Side-chain swaps in a minibinder against shikimate kinase

The target, shikimate kinase from Clostridiaceae, has the sequence: MKIQVIGASGTGKSTLGKYISKKTGVYWIDTDKYLWKDPSFTENYPVEERFEMYNNDIANHQYYIVSGSVHSWNPQGFNDREMLVLLIIDEEIRMKRIYDREFSRFGERMLPDGDHYQLTCEFIDWCKTYLTADENAVNSLANHKLRLKDASCKTLILDGNQPVDILCTHVLNAYWADPSG

The starting design, a minibinder of 63 residues, has the sequence: MSIDELLRRLFRYMARYMERKAGGAPDDDDDEDFRFFAAMSEETFDALMRLVTRLMLEARARQ

The site has two neighbouring parts. Helix 1 of the binder lies along the target helix that runs from Asp165 to Trp176. Helix 3 of the binder crosses the target's Lys22, Lys23, Thr24 and Gly25 and reaches Met1, Tyr63, Tyr175 and Trp176. All structures and binding outcomes here are computed predictions, with no affinity measurements behind them. Each variant carries one swap in the binder and is compared with the baseline, the best design up to that point.

The first swap, p.Arg50Gln, replaces a helix 3 arginine that hydrogen-bonds to the target backbone at Lys22 and Lys23 and rests against Thr24 and Gly25. It is predicted to improve binding, and the variant becomes the baseline. Gln50 keeps the same contacts, so these do not explain the gain, although a neutral side chain may sit more easily beside the target's lysines.

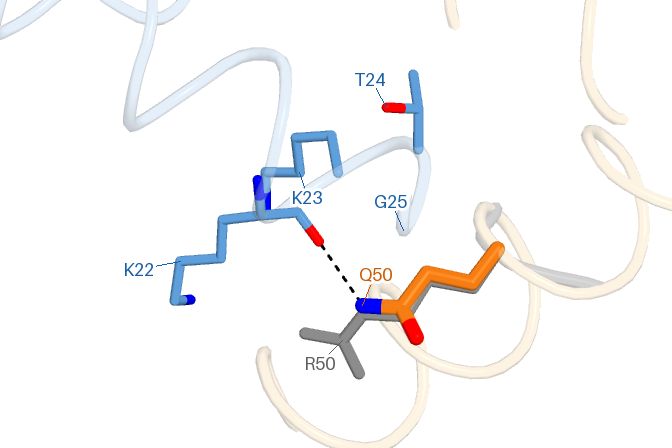
The p.Arg50Gln swap beside target Lys22 to Gly25, with the old side chain in gray, the new one in orange and target residues in blue. Only one of the repeated predictions is pictured each time, with dashes for its possible hydrogen bonds; the text counts only contacts that most of the models share.

Further along helix 3, p.Leu57Tyr changes a leucine lying against the target's Met1, Tyr63 and Trp176. Predicted affinity is far lower, and the leucine stays. No reliable binding arrangement emerges for this variant; a rigid ring may fit poorly in a space that suits leucine.

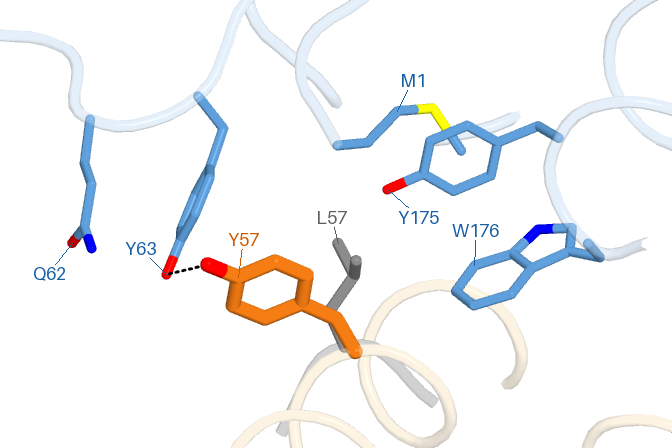
The p.Leu57Tyr swap with target Met1, Tyr63, Tyr175 and Trp176.

With p.Arg60Val, the residue replaced is an arginine near the end of helix 3 that leans on the target's Trp176. Predicted binding is essentially unchanged, and the swap is not kept. Val60 only grazes the tryptophan, which suggests that the arginine's packing adds little.

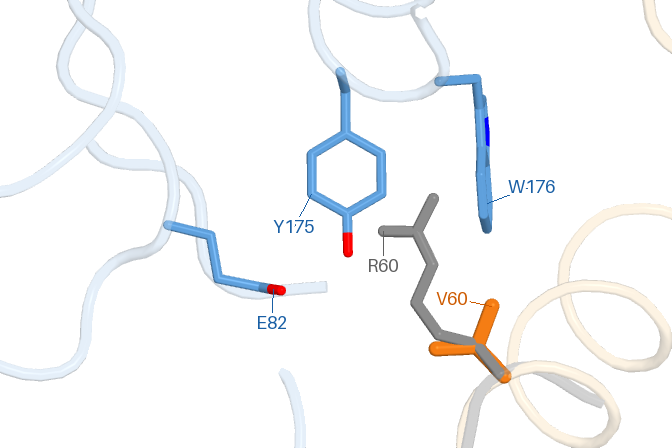
The p.Arg60Val swap near target Glu82, Tyr175 and Trp176.

Binder Thr53, in the middle of the helix 3 face, sits against the target's Thr24. The swap p.Thr53Asn is predicted to impair binding severely and is discarded. The complex cannot be modelled with confidence. Asparagine is more polar and lacks threonine's methyl group, which may matter in a partly buried position.

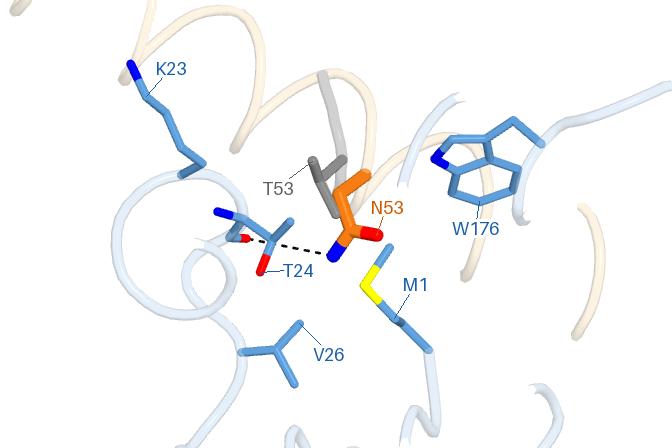
The p.Thr53Asn swap among target Met1, Thr24, Val26 and Trp176.

On helix 1, p.Met18Ile replaces a methionine that in the baseline only brushes the target's Ile166. Predicted affinity is much higher, making this variant the new baseline. Ile18 packs against target Ile166, Thr169 and His170. Nearby, binder Tyr17 gains contact with target Ile166 and Thr169, and binder Met14 forms a backbone hydrogen bond with target Asn173. A compact, branched side chain probably seats the helix better than flexible methionine does.

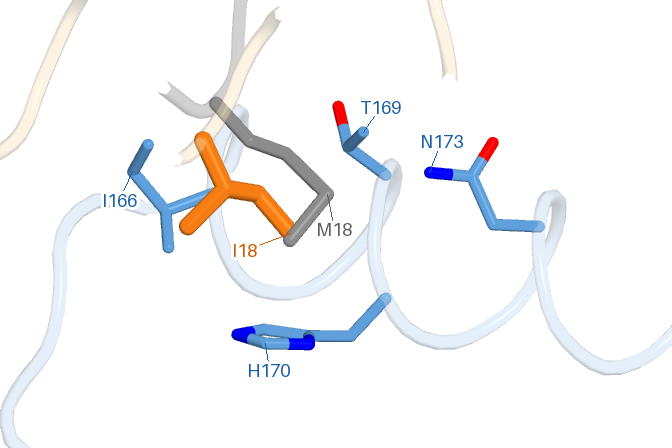
The p.Met18Ile swap with target Ile166, Thr169, His170 and Asn173.

The variant p.Leu57Phe returns to the leucine that now contacts the target's Met1 and Tyr63. Binding is predicted to be greatly impaired, so Leu57 remains. Phe57 keeps both partners and also reaches target Val26, but the added contact does not help. Since phenylalanine and tyrosine fare alike, the likely difficulty is the ring's size or shape rather than tyrosine's hydroxyl.

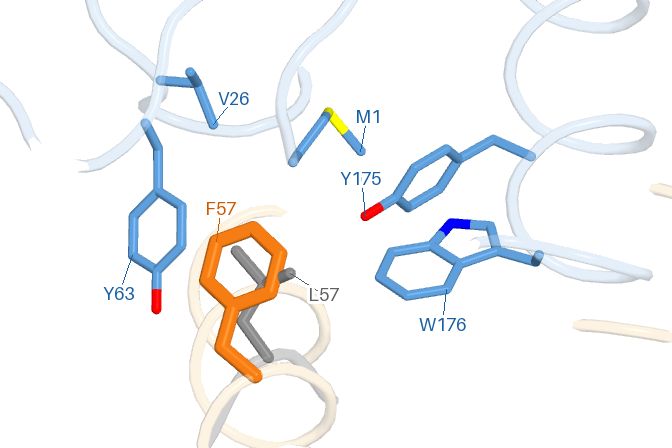
The p.Leu57Phe swap with target Met1, Val26 and Tyr63.

In this baseline, binder Arg60 hydrogen-bonds to the target's Tyr175. Swapping it for lysine, p.Arg60Lys, leaves predicted affinity about level, and the baseline stands. Lys60 keeps the hydrogen bond and adds a salt bridge to target Glu82. At the edge of an interface, such a pair may do little more than repay the cost of displacing water.

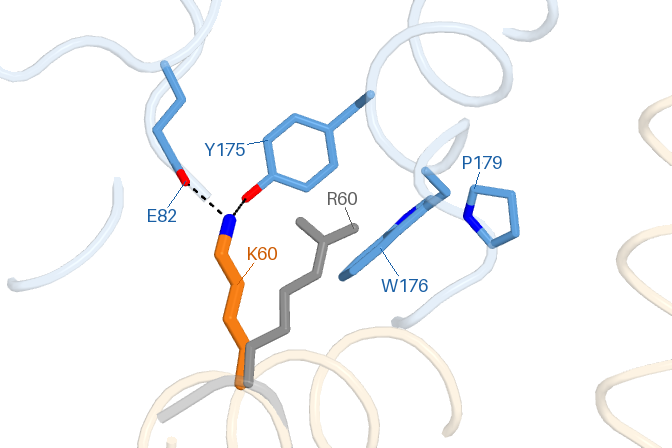
The p.Arg60Lys swap beside target Glu82, Tyr175 and Trp176.

Asp46, on binder helix 3, forms salt bridges with the target's Lys22 and Lys23. For p.Asp46Phe, predicted affinity falls sharply, and the variant is set aside. The ring lies against target Tyr19 and both lysines, but the salt bridges are gone, as is the one from binder Glu42 to target Lys22. Nonpolar packing appears to be a poor substitute for charge pairing here.

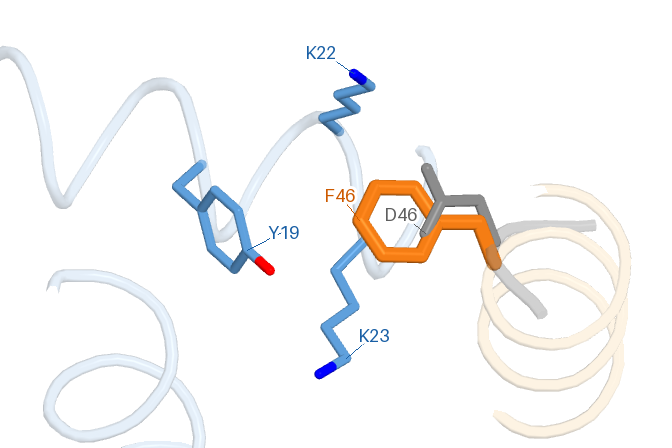
The p.Asp46Phe swap with target Tyr19, Lys22 and Lys23.

The same lysine-paired aspartate is replaced in p.Asp46Ala. This too is predicted to impair binding heavily and is not adopted. The variant has no dependable bound position. Because a small neutral residue suffers as a large one does, the missing charge is a likelier cause than crowding.

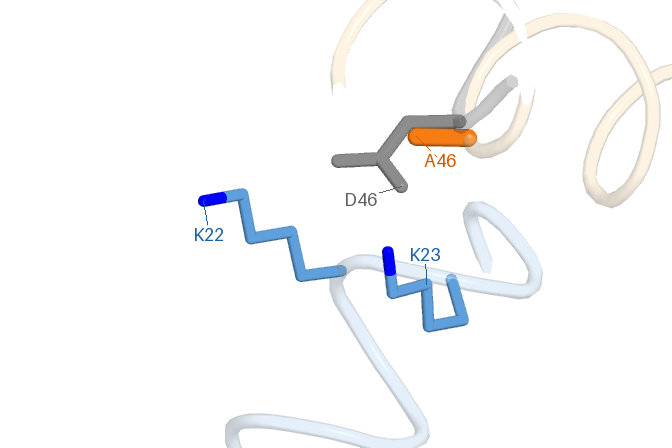
The p.Asp46Ala swap facing target Lys22 and Lys23.

Back on helix 1, p.Ala15Gly alters an alanine that makes only glancing contact with the target's Asn173. The predicted effect on binding is negligible, and alanine is retained. Gly15 is just as marginal a partner, so the methyl group apparently contributes little.

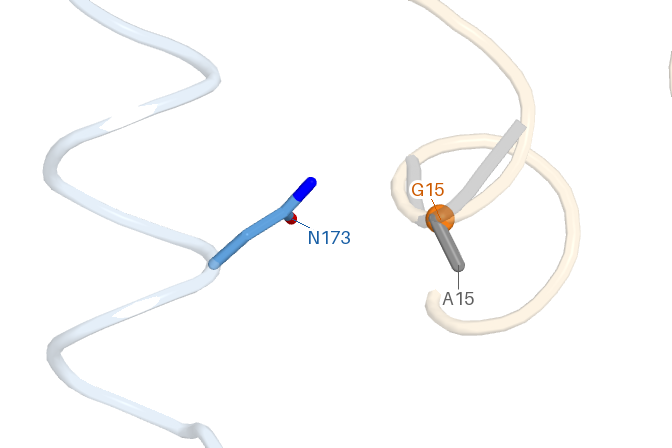
The p.Ala15Gly swap near target Asn173.

One helical turn earlier, binder Phe11 rests on the target's Trp176. The swap p.Phe11Met gives lower predicted affinity and is dropped. Met11 turns to target Leu172 and Asn173, leaving the tryptophan to binder Leu7, while binder Tyr17 loses its hydrogen bond to target Asp165. A flat ring probably suits the tryptophan better than a flexible chain does.

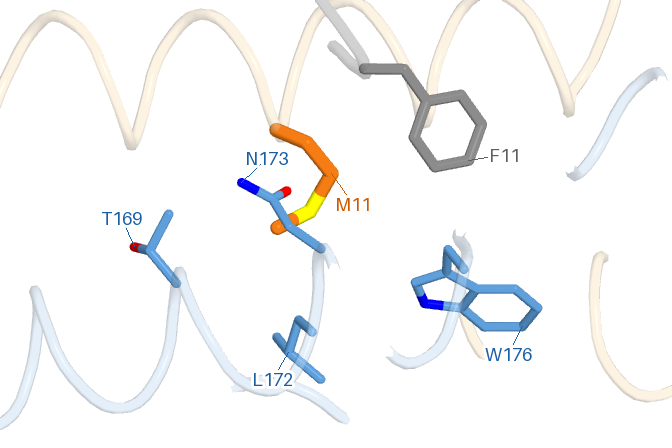
The p.Phe11Met swap with target Thr169, Leu172, Asn173 and Trp176.

Next, p.Gln50Asp changes the glutamine that hydrogen-bonds to the target backbone at Lys22 and Lys23 and lies over Thr24 and Gly25. Predicted affinity is far lower, and Gln50 stays. No trustworthy complex is obtained. Unlike glutamine and arginine, aspartate may be too short to reach the backbone, and it cannot donate a side-chain hydrogen bond to a carbonyl. Nearby lysines are apparently not enough to make an acid welcome.

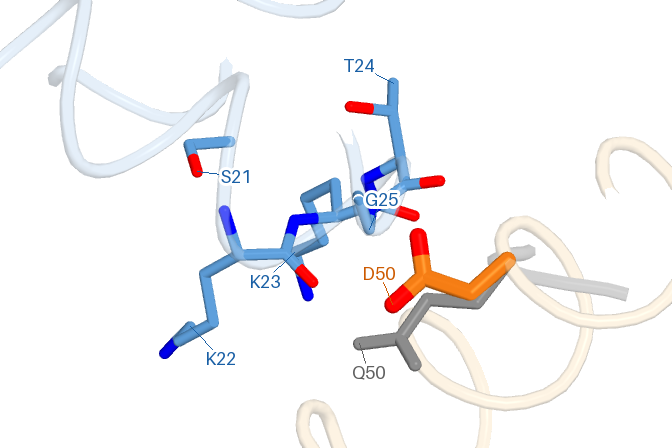
The p.Gln50Asp swap, laid onto the earlier design's pose, with target Ser21 to Gly25.

The variant p.Ala15Leu revisits the alanine that just skims the target's Asn173. Binding is predicted to improve, and this becomes the baseline. Leu15 packs against target Thr169, Leu172 and Asn173, probably filling space that alanine and glycine leave empty. Contacts along helix 1 are rearranged: binder Phe11 gains target Leu172, and binder Ile18 gains target Lys23 and Asp165, while the hydrogen bonds from binder Met14 and Tyr17 are lost.

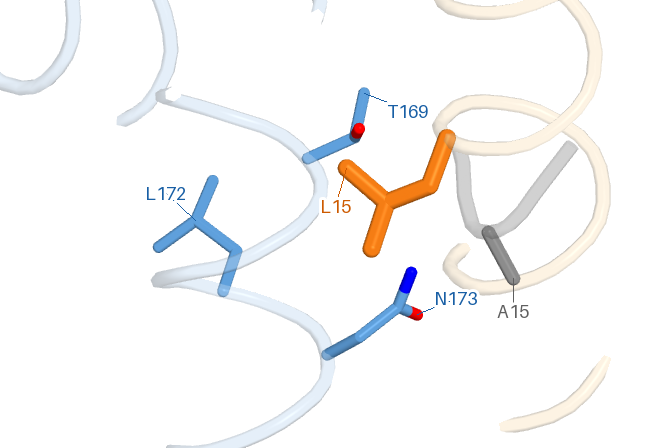
The p.Ala15Leu swap with target Thr169, Leu172 and Asn173, the old binder laid onto the new pose.

Arg20, also on binder helix 1, has no lasting contact with the target. The swap p.Arg20Lys is predicted to impair binding substantially, so the arginine is kept. Lys20 makes no lasting contact either, yet binder Leu15 loses target Leu172 and Asn173, and binder Ile18 loses target Lys23. Direct contacts do not explain this; the arginine may help to hold the binder's own helix in place.

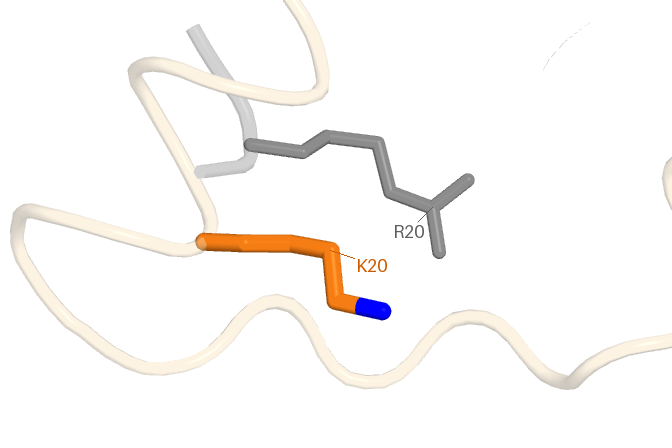
The p.Arg20Lys swap, the old binder laid onto the new pose, with no target residue close enough to be drawn.

In p.Phe11His, the residue replaced now touches both Leu172 and Trp176 of the target. Predicted affinity hardly moves, and the baseline is unchanged. His11 gives up the leucine but stays on the tryptophan, consistent with a flat ring being the feature that matters.

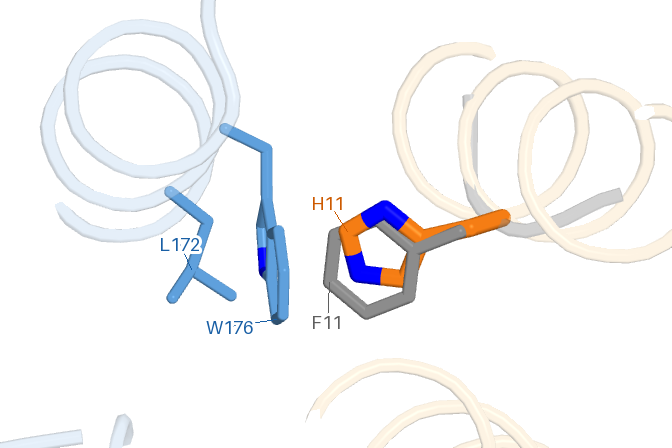
The p.Phe11His swap with target Leu172 and Trp176.

With p.Asp46Val, valine takes the place of the aspartate bridging to the target's Lys22 and Lys23. The swap is predicted to impair binding and is not carried forward. Val46 merely packs against Lys22. The loss is smaller than with phenylalanine or alanine, though against a different baseline, and again points to the value of the negative charge.

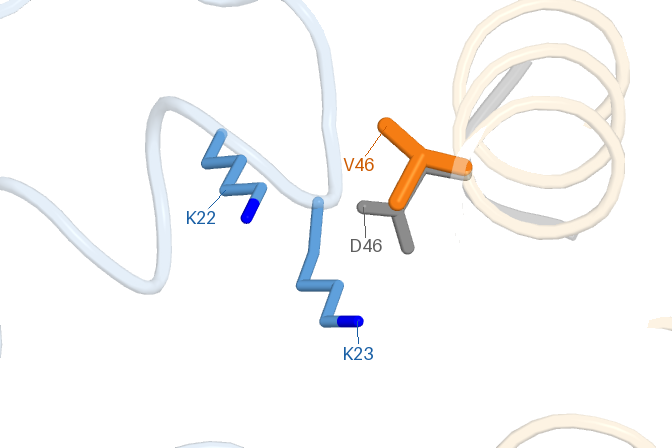
The p.Asp46Val swap facing target Lys22 and Lys23.

The swap p.Arg60Lys recurs on the present baseline, where the arginine pairs with the target's Glu82, hydrogen-bonds to Tyr175 and packs on Tyr175 and Trp176. Predicted binding is again much the same, and Arg60 remains. Lysine keeps the polar contacts but loses the packing, further evidence that this position is tolerant.

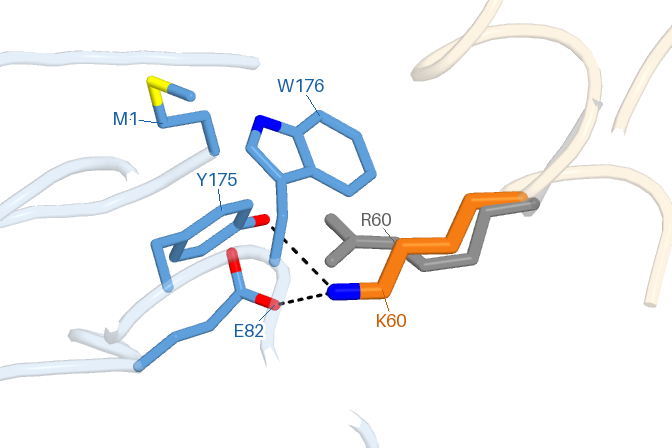
The p.Arg60Lys swap with target Met1, Glu82, Tyr175 and Trp176.

In p.Phe11Asp, an acid replaces the ring lying on the target's Leu172 and Trp176. Predicted affinity is much lower, and the variant is rejected. Asp11 finds no stable partner, the binder shifts, and its Leu15 leaves target Thr169 and Leu172. A short, charged side chain probably cannot cover this nonpolar patch.

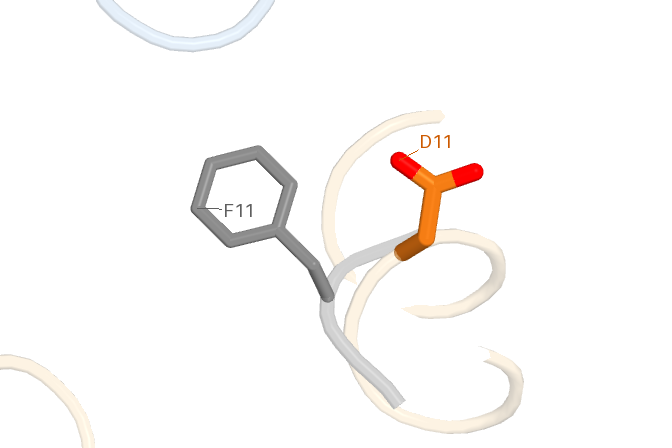
The p.Phe11Asp swap, the old binder laid onto the new pose, with no target residue near enough to be drawn.

The best design overall carries p.Ala15Leu, p.Met18Ile and p.Arg50Gln. Its interface is modelled with confidence, and its predicted affinity is far higher than that of the starting design.

Its sequence is: MSIDELLRRLFRYMLRYIERKAGGAPDDDDDEDFRFFAAMSEETFDALMQLVTRLMLEARARQ

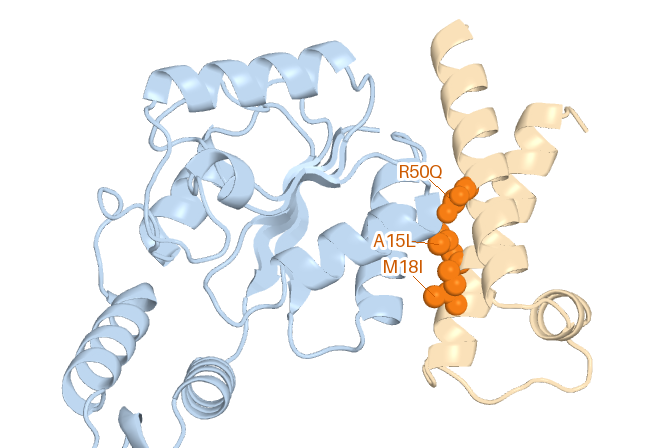
The whole final complex, with the target in pale blue, the binder in pale orange and the side chains that differ from the start as orange spheres.

On binder helix 1, the predictions favor a flat ring at position 11 against the target's Trp176, and branched nonpolar side chains at 15 and 18 around the target's Thr169. On helix 3, they favor an acid at 46 for the target's Lys22 and Lys23, glutamine at 50 to hydrogen-bond with the adjoining backbone, threonine at 53 against Thr24, and leucine at 57 against Met1, Tyr63 and Trp176. Binder position 60 accepts arginine, lysine or valine with little predicted difference. The predictions argue against neutral side chains at 46, aromatic rings at 57, aspartate at 11 or 50, methionine at 11 and asparagine at 53. They also favor keeping the binder's Arg20, even though it makes no steady contact with the target.